Engineer: The target is a YhcH/YjgK/YiaL family protein from Enterobacterales, or possibly one domain of it.

Its sequence is: MIVDSLASIKHHPGLDAEFLTALEQVMALDLFDLAPGDYSLGAGKILVKMMDRQLTAPAVKPFEMHQRDIDIHIPLNGPETLGYVCGDGRMENITPYDKARDICFAQAQQGEAWLVLPPGGLVIFFPGEWHKPACYLDSTHFLRKAVIKIAAPDRY

The starting design, a 69-residue minibinder, is: SMAELFKELFKVLPDARAIDVGEIDGKLVAFLPEDDEEVYKTLNENEEKVEKILEKYEDDIKEALEKSR

Predicted starting complex, target first:
């Protein structure tokens, strides 16, 4: 997991050049003014999902994980609360991994970490990382956000 | 438990990309915030089944909502 902002992510020391090239293509879009919908970039390797969501309580959502895609979550018009489970955390599986959909669901037993992203903030979840997006901390609100999916390099 | 709730919900809605639980006018409901028309059709066709699952776990859901983090 990497936490940063749209304004600073290109200077983050932990990112490789290929990933930064993908981010540059996304940042060429004006995300704050882009209409809801799906946008394909990078010859189909980058999917930008522009969406509006009513935030829900953390306790009434499961954690999710992907094995192929890198996920980037960017709230645009208000804060977003997101859950993460540390690598040594314990999970109770809800669904098996669905290869066609690149998703599975679980409940956390131990190792939860939580963050509140401001508008223009950004969090990156890598393959294998359990996360729970689109939550509220104190009170719900209607959130405009971007979810960017980048195909991870084929290493196996 | 909440894990058992979601196991039952995903058996009814195996293709859902997200299942949220909420309350509208004092009634517990399930939402599909990221899904297409086909999965939404499956929810509508199984509305009574989903309602019975939510009723079965009503105390767990209300406790989770009161203890929301």

What does the site look like?

Analyst: It spans a short target helix around Val60, loops bearing Pro62, Ile94 and Arg101, and strands bearing Arg53, Glu92, Phe105 and Gln107. All structures and binding outcomes here are computed estimates, and none has been measured. Each variant is compared with the parent, the best design so far.

Engineer: Take Ala3 to His with Phe10 to Gln, both in the binder's first helix. Ala3 touches target Glu92 and Gln107, and Phe10 lies against Ile94, Thr95 and Phe105. What is the expected affinity change?

Analyst: A predicted decrease, with no reliable placement of the binder. Swapping an aromatic ring for a polar amide may weaken a largely hydrophobic contact, but the histidine could also be responsible.

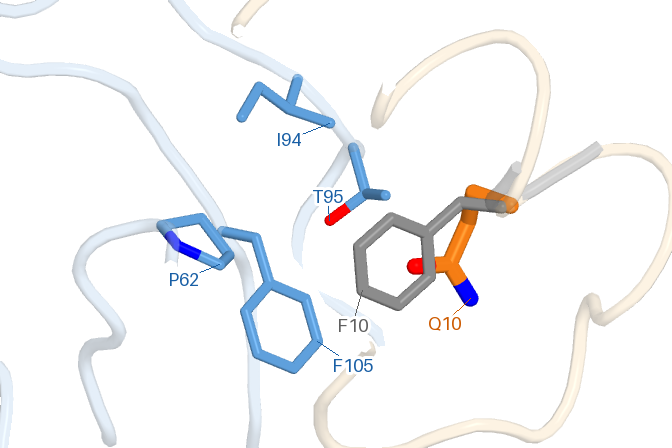
Phe10 to Gln, laid onto the parent's pose near target Pro62, Ile94, Thr95 and Phe105, with the old side chain gray, the new one orange and target residues blue. Each close-up shows one of several predicted models, with close polar atoms joined by dashes; the text counts only contacts that most of the models share.

Engineer: Now Arg17 to Val with Asp20 to Lys. Arg17, in a binder loop, sits near the like-charged target Arg101. Asp20, in the first strand, forms salt bridges with target Arg53 and Lys61 and touches Thr56. I claim variant and parent bind about equally. True or false?

Analyst: False; the variant is predicted to bind worse, and its pose is uncertain. Lys20 would put a positive charge beside positive partners, a plausible penalty, though the changes cannot be separated.

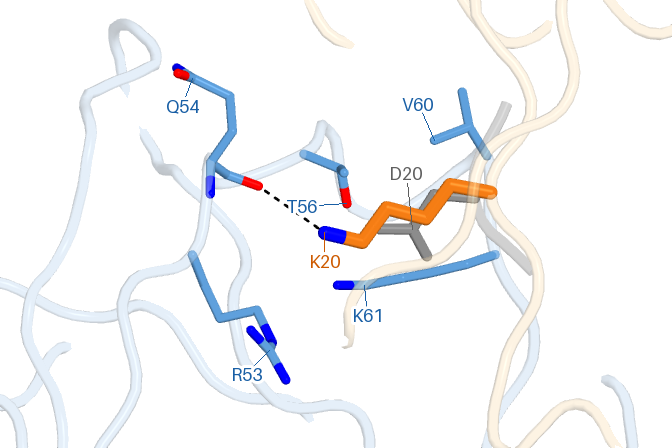
Asp20 to Lys, with target Arg53, Thr56 and Lys61.

Engineer: Quick check on Ala3 to Ile alone, where the alanine meets target Glu92 and Gln107: gain, loss or wash?

Analyst: A predicted gain, and this becomes the parent. Ile3 keeps those neighbours and reaches target Ile94. The added hydrophobic contact apparently outweighs a lost salt bridge between binder Lys7 and target Glu92.

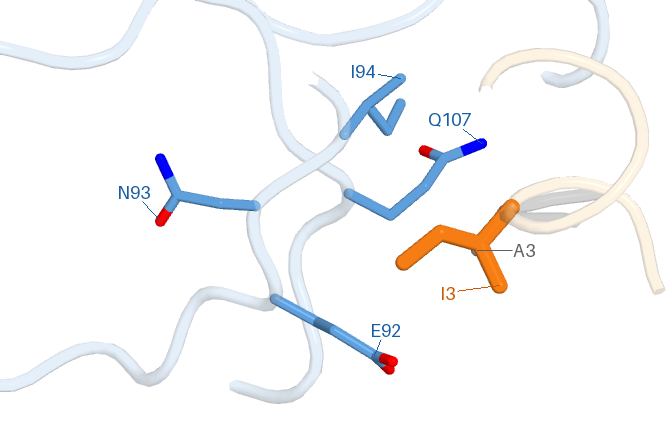
Ala3 to Ile, with target Glu92, Ile94 and Gln107.

Engineer: Met2, in the first helix, rests against target Val60. Is Met2 to Leu a help, a hindrance or neither?

Analyst: Neither, really, by prediction, so the parent stays. Leu2 only grazes target Ala59, Val60 and Gln107. Binder Val21 trades its backbone hydrogen bond with Val60 for close contact, while Phe6 and Phe10 each shed some packing. These shifts seem to matter little overall.

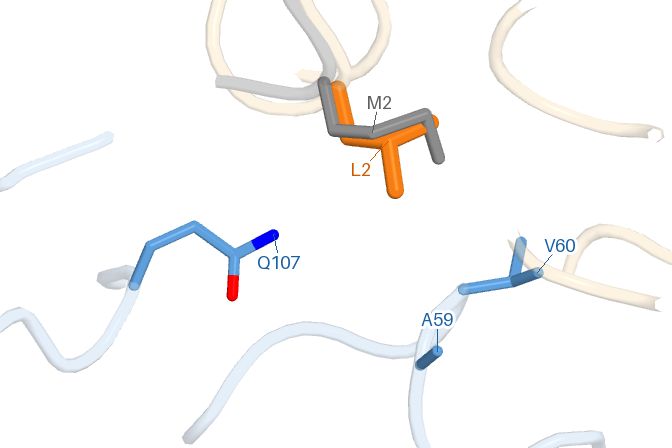
Met2 to Leu, with target Ala59, Val60 and Gln107.

Engineer: Next, Phe6 to Trp with Asp15 to Lys. Phe6, in the first helix, sits among target Val60, Lys61, Pro62 and Ile94. Asp15, in the loop, lies against target Arg101, with a salt bridge and a hydrogen bond from its own backbone. How should affinity move?

Analyst: Upward, in the prediction, and both changes carry forward. Trp6 keeps the old contacts, reaches target Gln107 and hydrogen-bonds to Val60's backbone, which phenylalanine's ring cannot do. Lys15 keeps the backbone bond but no salt bridge. Binder Phe10 loses target Ile94, and Val21 its bond to Val60. Tryptophan looks the likelier contributor, but neither change is isolated.

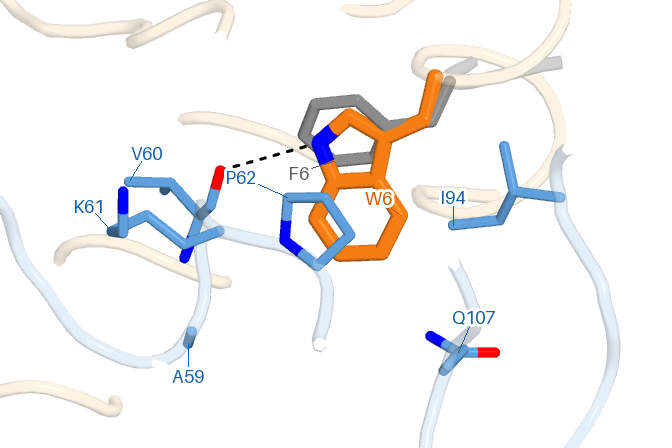
Phe6 to Trp, with target Val60, Lys61, Pro62, Ile94 and Gln107.

Engineer: Val21, in the first strand, only brushes target Val60. True or false: Val21 to Ala binds about as well as the parent?

Analyst: False; predicted binding is far worse. Ala21 gains a backbone hydrogen bond with target Val60, and binder Asp20 gains one with target Thr56, but Trp6 loses its bond to Val60. The valine may help hold the binder in the shape that Trp6 needs.

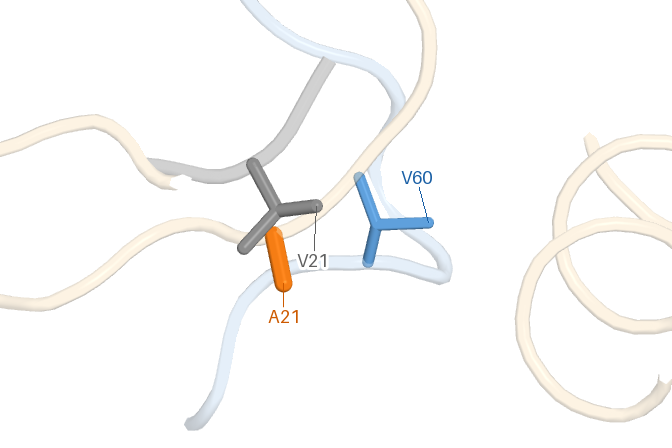
Val21 to Ala, with target Val60.

Engineer: Consider Ala16 to Pro with Phe31 to Leu. Ala16, in the loop, grazes target Phe105, and Phe31, in the second strand, has no consistent target contact. Gain, loss or wash?

Analyst: A large predicted loss, with no dependable pose. Proline restricts the backbone and might distort the loop, though this pair cannot assign the blame.

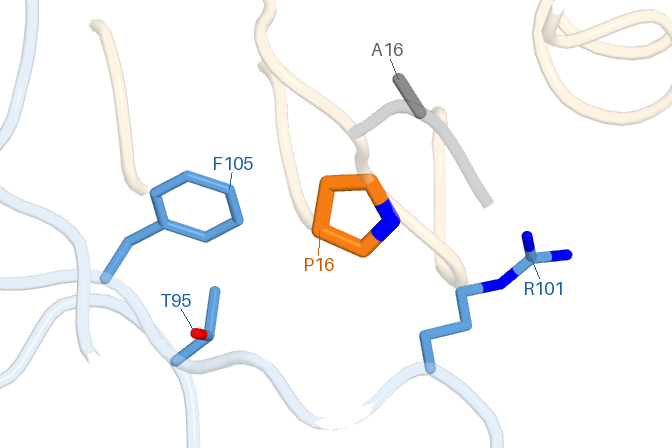
Ala16 to Pro, with target Thr95, Arg101 and Phe105.

Engineer: In this parent, Arg17 hydrogen-bonds to the backbone of target Arg101 and sits near the like-charged Lys149. What is your verdict on Arg17 to Lys?

Analyst: A hindrance to predicted binding. Lys17 loses the hydrogen bond and only skims target Arg101, Ile103 and Phe105. Since the charge is unchanged, arginine's reach and broad hydrogen-bonding tip probably matter.

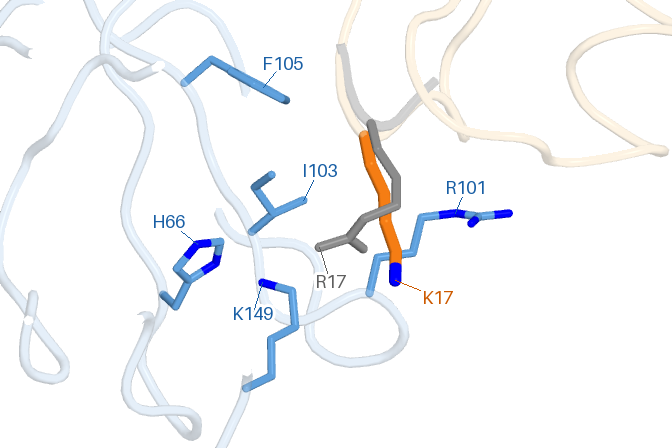
Arg17 to Lys, with target Arg101, Ile103, Phe105 and Lys149.

Engineer: What affinity change is expected from Trp6 to Asp with Phe10 to Gln? Trp6 bonds to target Val60 and lies against Pro62, Ile94 and their neighbours, while Phe10 touches Thr95 and Phe105.

Analyst: A large predicted decrease, and the binder finds no convincing position. Replacing both rings with smaller polar groups likely removes much of the helix's hydrophobic contact, though each change's share is unknown.

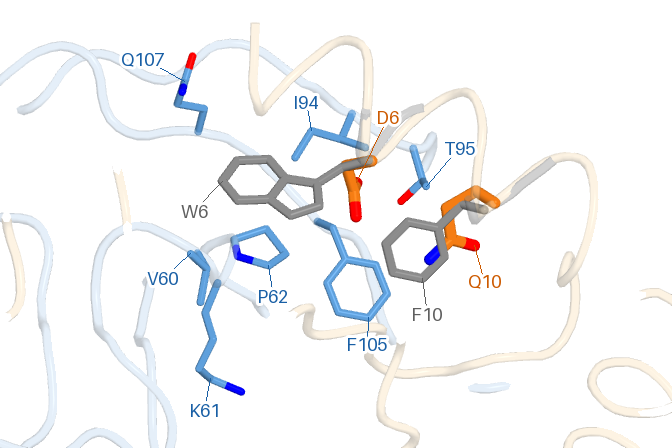
Trp6 to Asp and Phe10 to Gln, laid onto the parent's pose near target Val60, Pro62, Ile94, Thr95 and Phe105.

Engineer: Phe31 to Asp alters that second-strand position with no lasting target contact. I claim it binds about like the parent. True or false?

Analyst: False; it is predicted to bind better and becomes the parent. Asp31 makes no lasting contact either, so the contacts do not explain the gain.

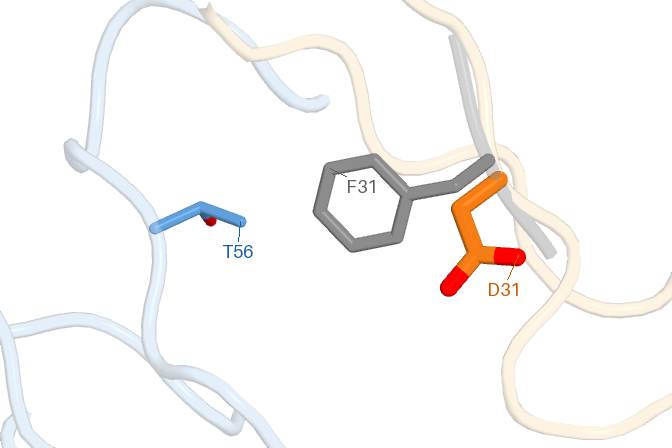
Phe31 to Asp, with target Thr56.

Engineer: Now Met2 to Trp with Asp20 to Trp. Met2 touches target Val60, and Asp20 pairs with target Arg53 and Lys61 beside Thr56. Gain, loss or wash?

Analyst: A large loss in the prediction, without a trustworthy pose. Trp20 cannot form salt bridges, and either bulky ring might crowd the interface. Both variants that replace Asp20 fare badly, but each carries another change.

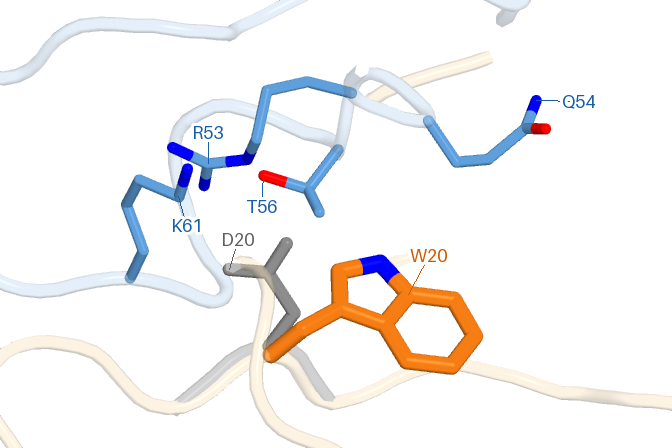
Asp20 to Trp, laid onto the parent's pose near target Arg53, Thr56 and Lys61.

Engineer: Does Trp6 to Tyr help, hinder or do neither? The tryptophan bonds to target Val60's backbone and touches Val60, Lys61, Pro62, Ile94 and Gln107.

Analyst: It hinders predicted binding. Tyr6 keeps the hydrogen bond but loses target Lys61 and Gln107. The bond alone appears insufficient, and the larger double ring probably fills this space better.

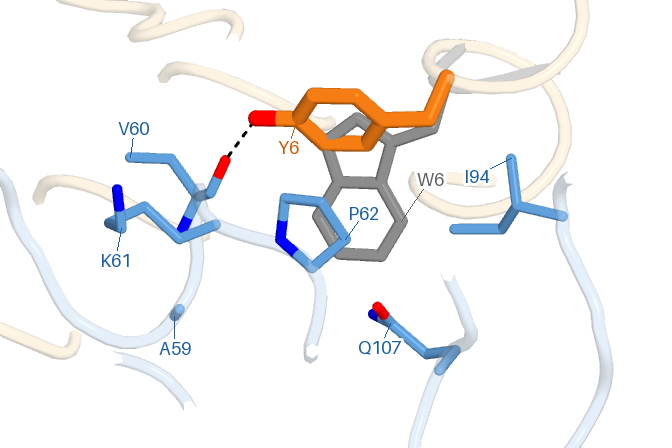
Trp6 to Tyr, with target Val60, Lys61, Pro62, Ile94 and Gln107.

Engineer: Leu65, in the binder's second helix, leans on target Val60. What affinity change should Leu65 to Ile bring?

Analyst: None to speak of is predicted, so Leu65 stays. Ile65 makes the same contact, suggesting that either hydrophobic shape serves.

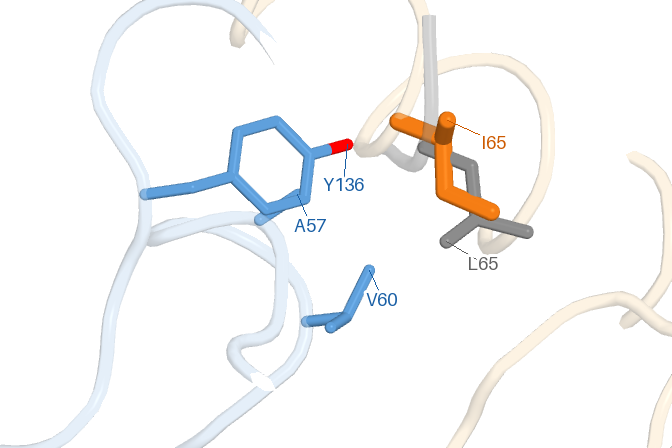
Leu65 to Ile, with target Ala57, Val60 and Tyr136.

Engineer: Pair Trp6 to Tyr with Phe10 to Tyr. Trp6 spans target Val60, Lys61, Pro62, Ile94 and Gln107, and Phe10 meets Thr95 and Phe105. True or false: this binds about like the parent?

Analyst: False; modelled binding is worse. Tyr6 again gives up target Lys61 and Gln107, while Tyr10 simply repeats phenylalanine's contacts. Tyr6 alone is already unfavorable, so the decline need not come from position 10.

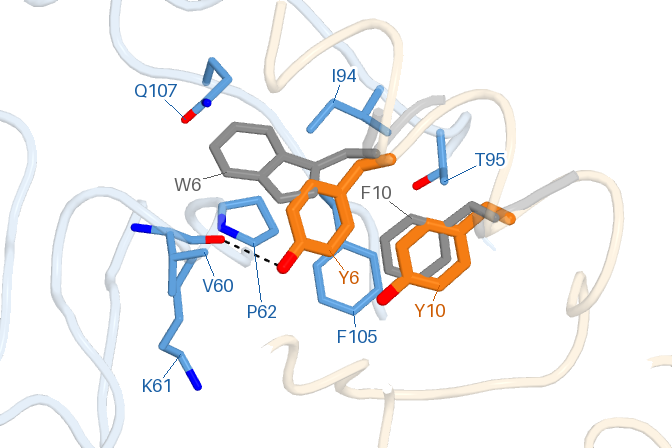
Trp6 to Tyr and Phe10 to Tyr, with target Val60, Pro62, Ile94, Thr95 and Phe105.

Engineer: What about Ala16 to Pro by itself, where the alanine lightly touches target Phe105: gain, loss or wash?

Analyst: A large predicted loss. Pro16 contacts target Asp98 and Phe105, and binder Phe10 regains Ile94. However, binder Arg17 loses its hydrogen bond to target Arg101, and binder Glu34 its salt bridge with target Arg53. Proline probably reshapes the loop, and it could alone account for the earlier loss alongside Leu31.

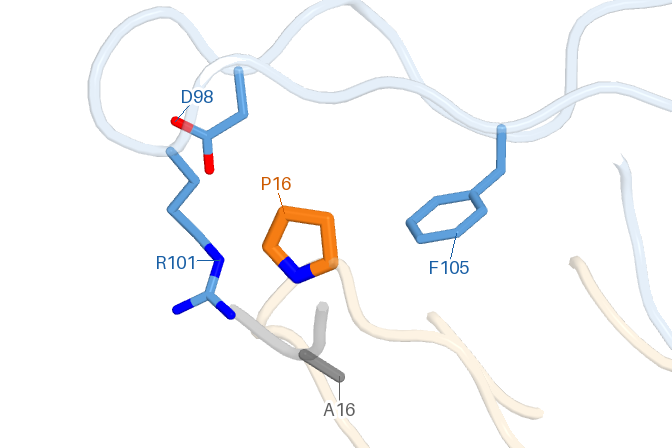
Ala16 to Pro, with target Asp98, Arg101 and Phe105.

Engineer: Phe10 sits against target Thr95 and Phe105. Your verdict on Phe10 to Trp: help, hindrance or neither?

Analyst: A predicted help, and it joins the parent. Trp10 keeps those contacts and extends to target Pro62, which tyrosine does not reach. The broader ring seems to outweigh the loss of binder Asp20's salt bridge with target Lys61.

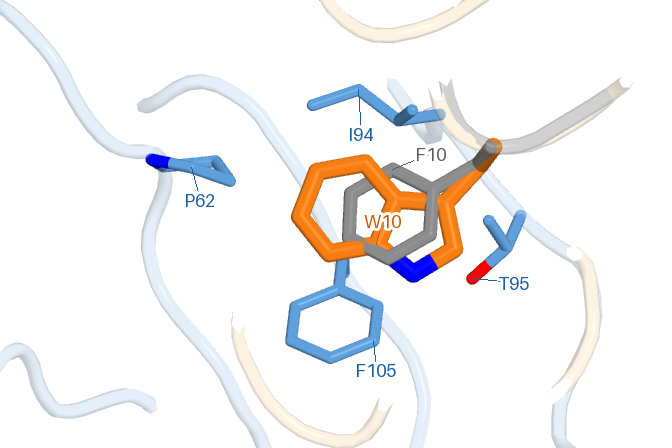
Phe10 to Trp, with target Pro62, Ile94, Thr95 and Phe105.

Engineer: Lys15 lies against target Arg101 despite their like charges, and bonds to it through the binder's backbone. What is the expected affinity change for Lys15 to Gln?

Analyst: A large predicted decrease. Gln15 keeps the backbone bond but loses the packing against Arg101, which binder Arg17 now touches. Farther away, binder Trp6 loses its bond to target Val60, and Glu34 its salt bridge with target Arg53. The binder may shift as a whole, though the local contacts do not explain why.

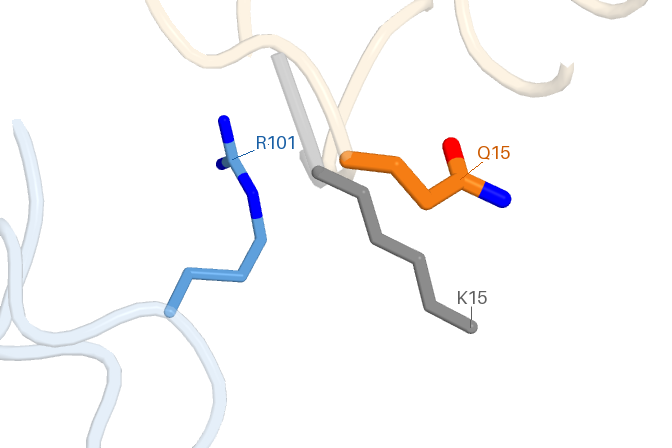
Lys15 to Gln, with target Arg101.

Engineer: Which design comes out best overall?

Analyst: The one carrying Ile3, Trp6, Trp10, Lys15 and Asp31. It is predicted to bind far better than the start, with a confidently modelled interface.

Its sequence is: SMIELWKELWKVLPKARAIDVGEIDGKLVADLPEDDEEVYKTLNENEEKVEKILEKYEDDIKEALEKSR

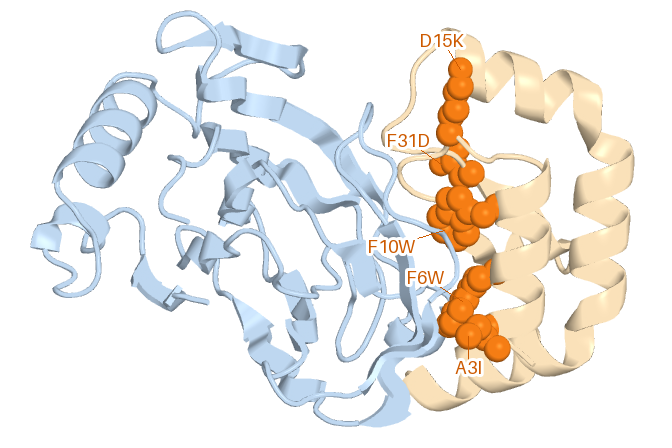
The final complex, with the target pale blue, the binder pale orange and side chains that differ from the start as orange spheres.

Engineer: So what does this target want from a binder?

Analyst: The predictions favor large hydrophobic side chains along the binder's first helix. Ile3 reaches target Ile94, Trp6 covers Val60 to Pro62 and bonds to Val60's backbone, and Trp10 spans Pro62, Thr95 and Phe105. Binder positions 2 and 65 meet target Val60 and tolerate the similar hydrophobic residues tried.

Around that patch, they favor binder Lys15 and Arg17 for the loop that hydrogen-bonds to target Arg101. Binder Asp20 and Glu34 offer negative charges to target Arg53, though neither is tested alone. Val21 and Asp31 are preferred despite little or no direct contact.

They disfavor tyrosine at binder position 6, glutamine at 15, proline at 16, lysine at 17 and alanine at 21. On the weaker evidence of paired changes, they also argue against replacing Asp20 or putting small polar residues at 6 and 10.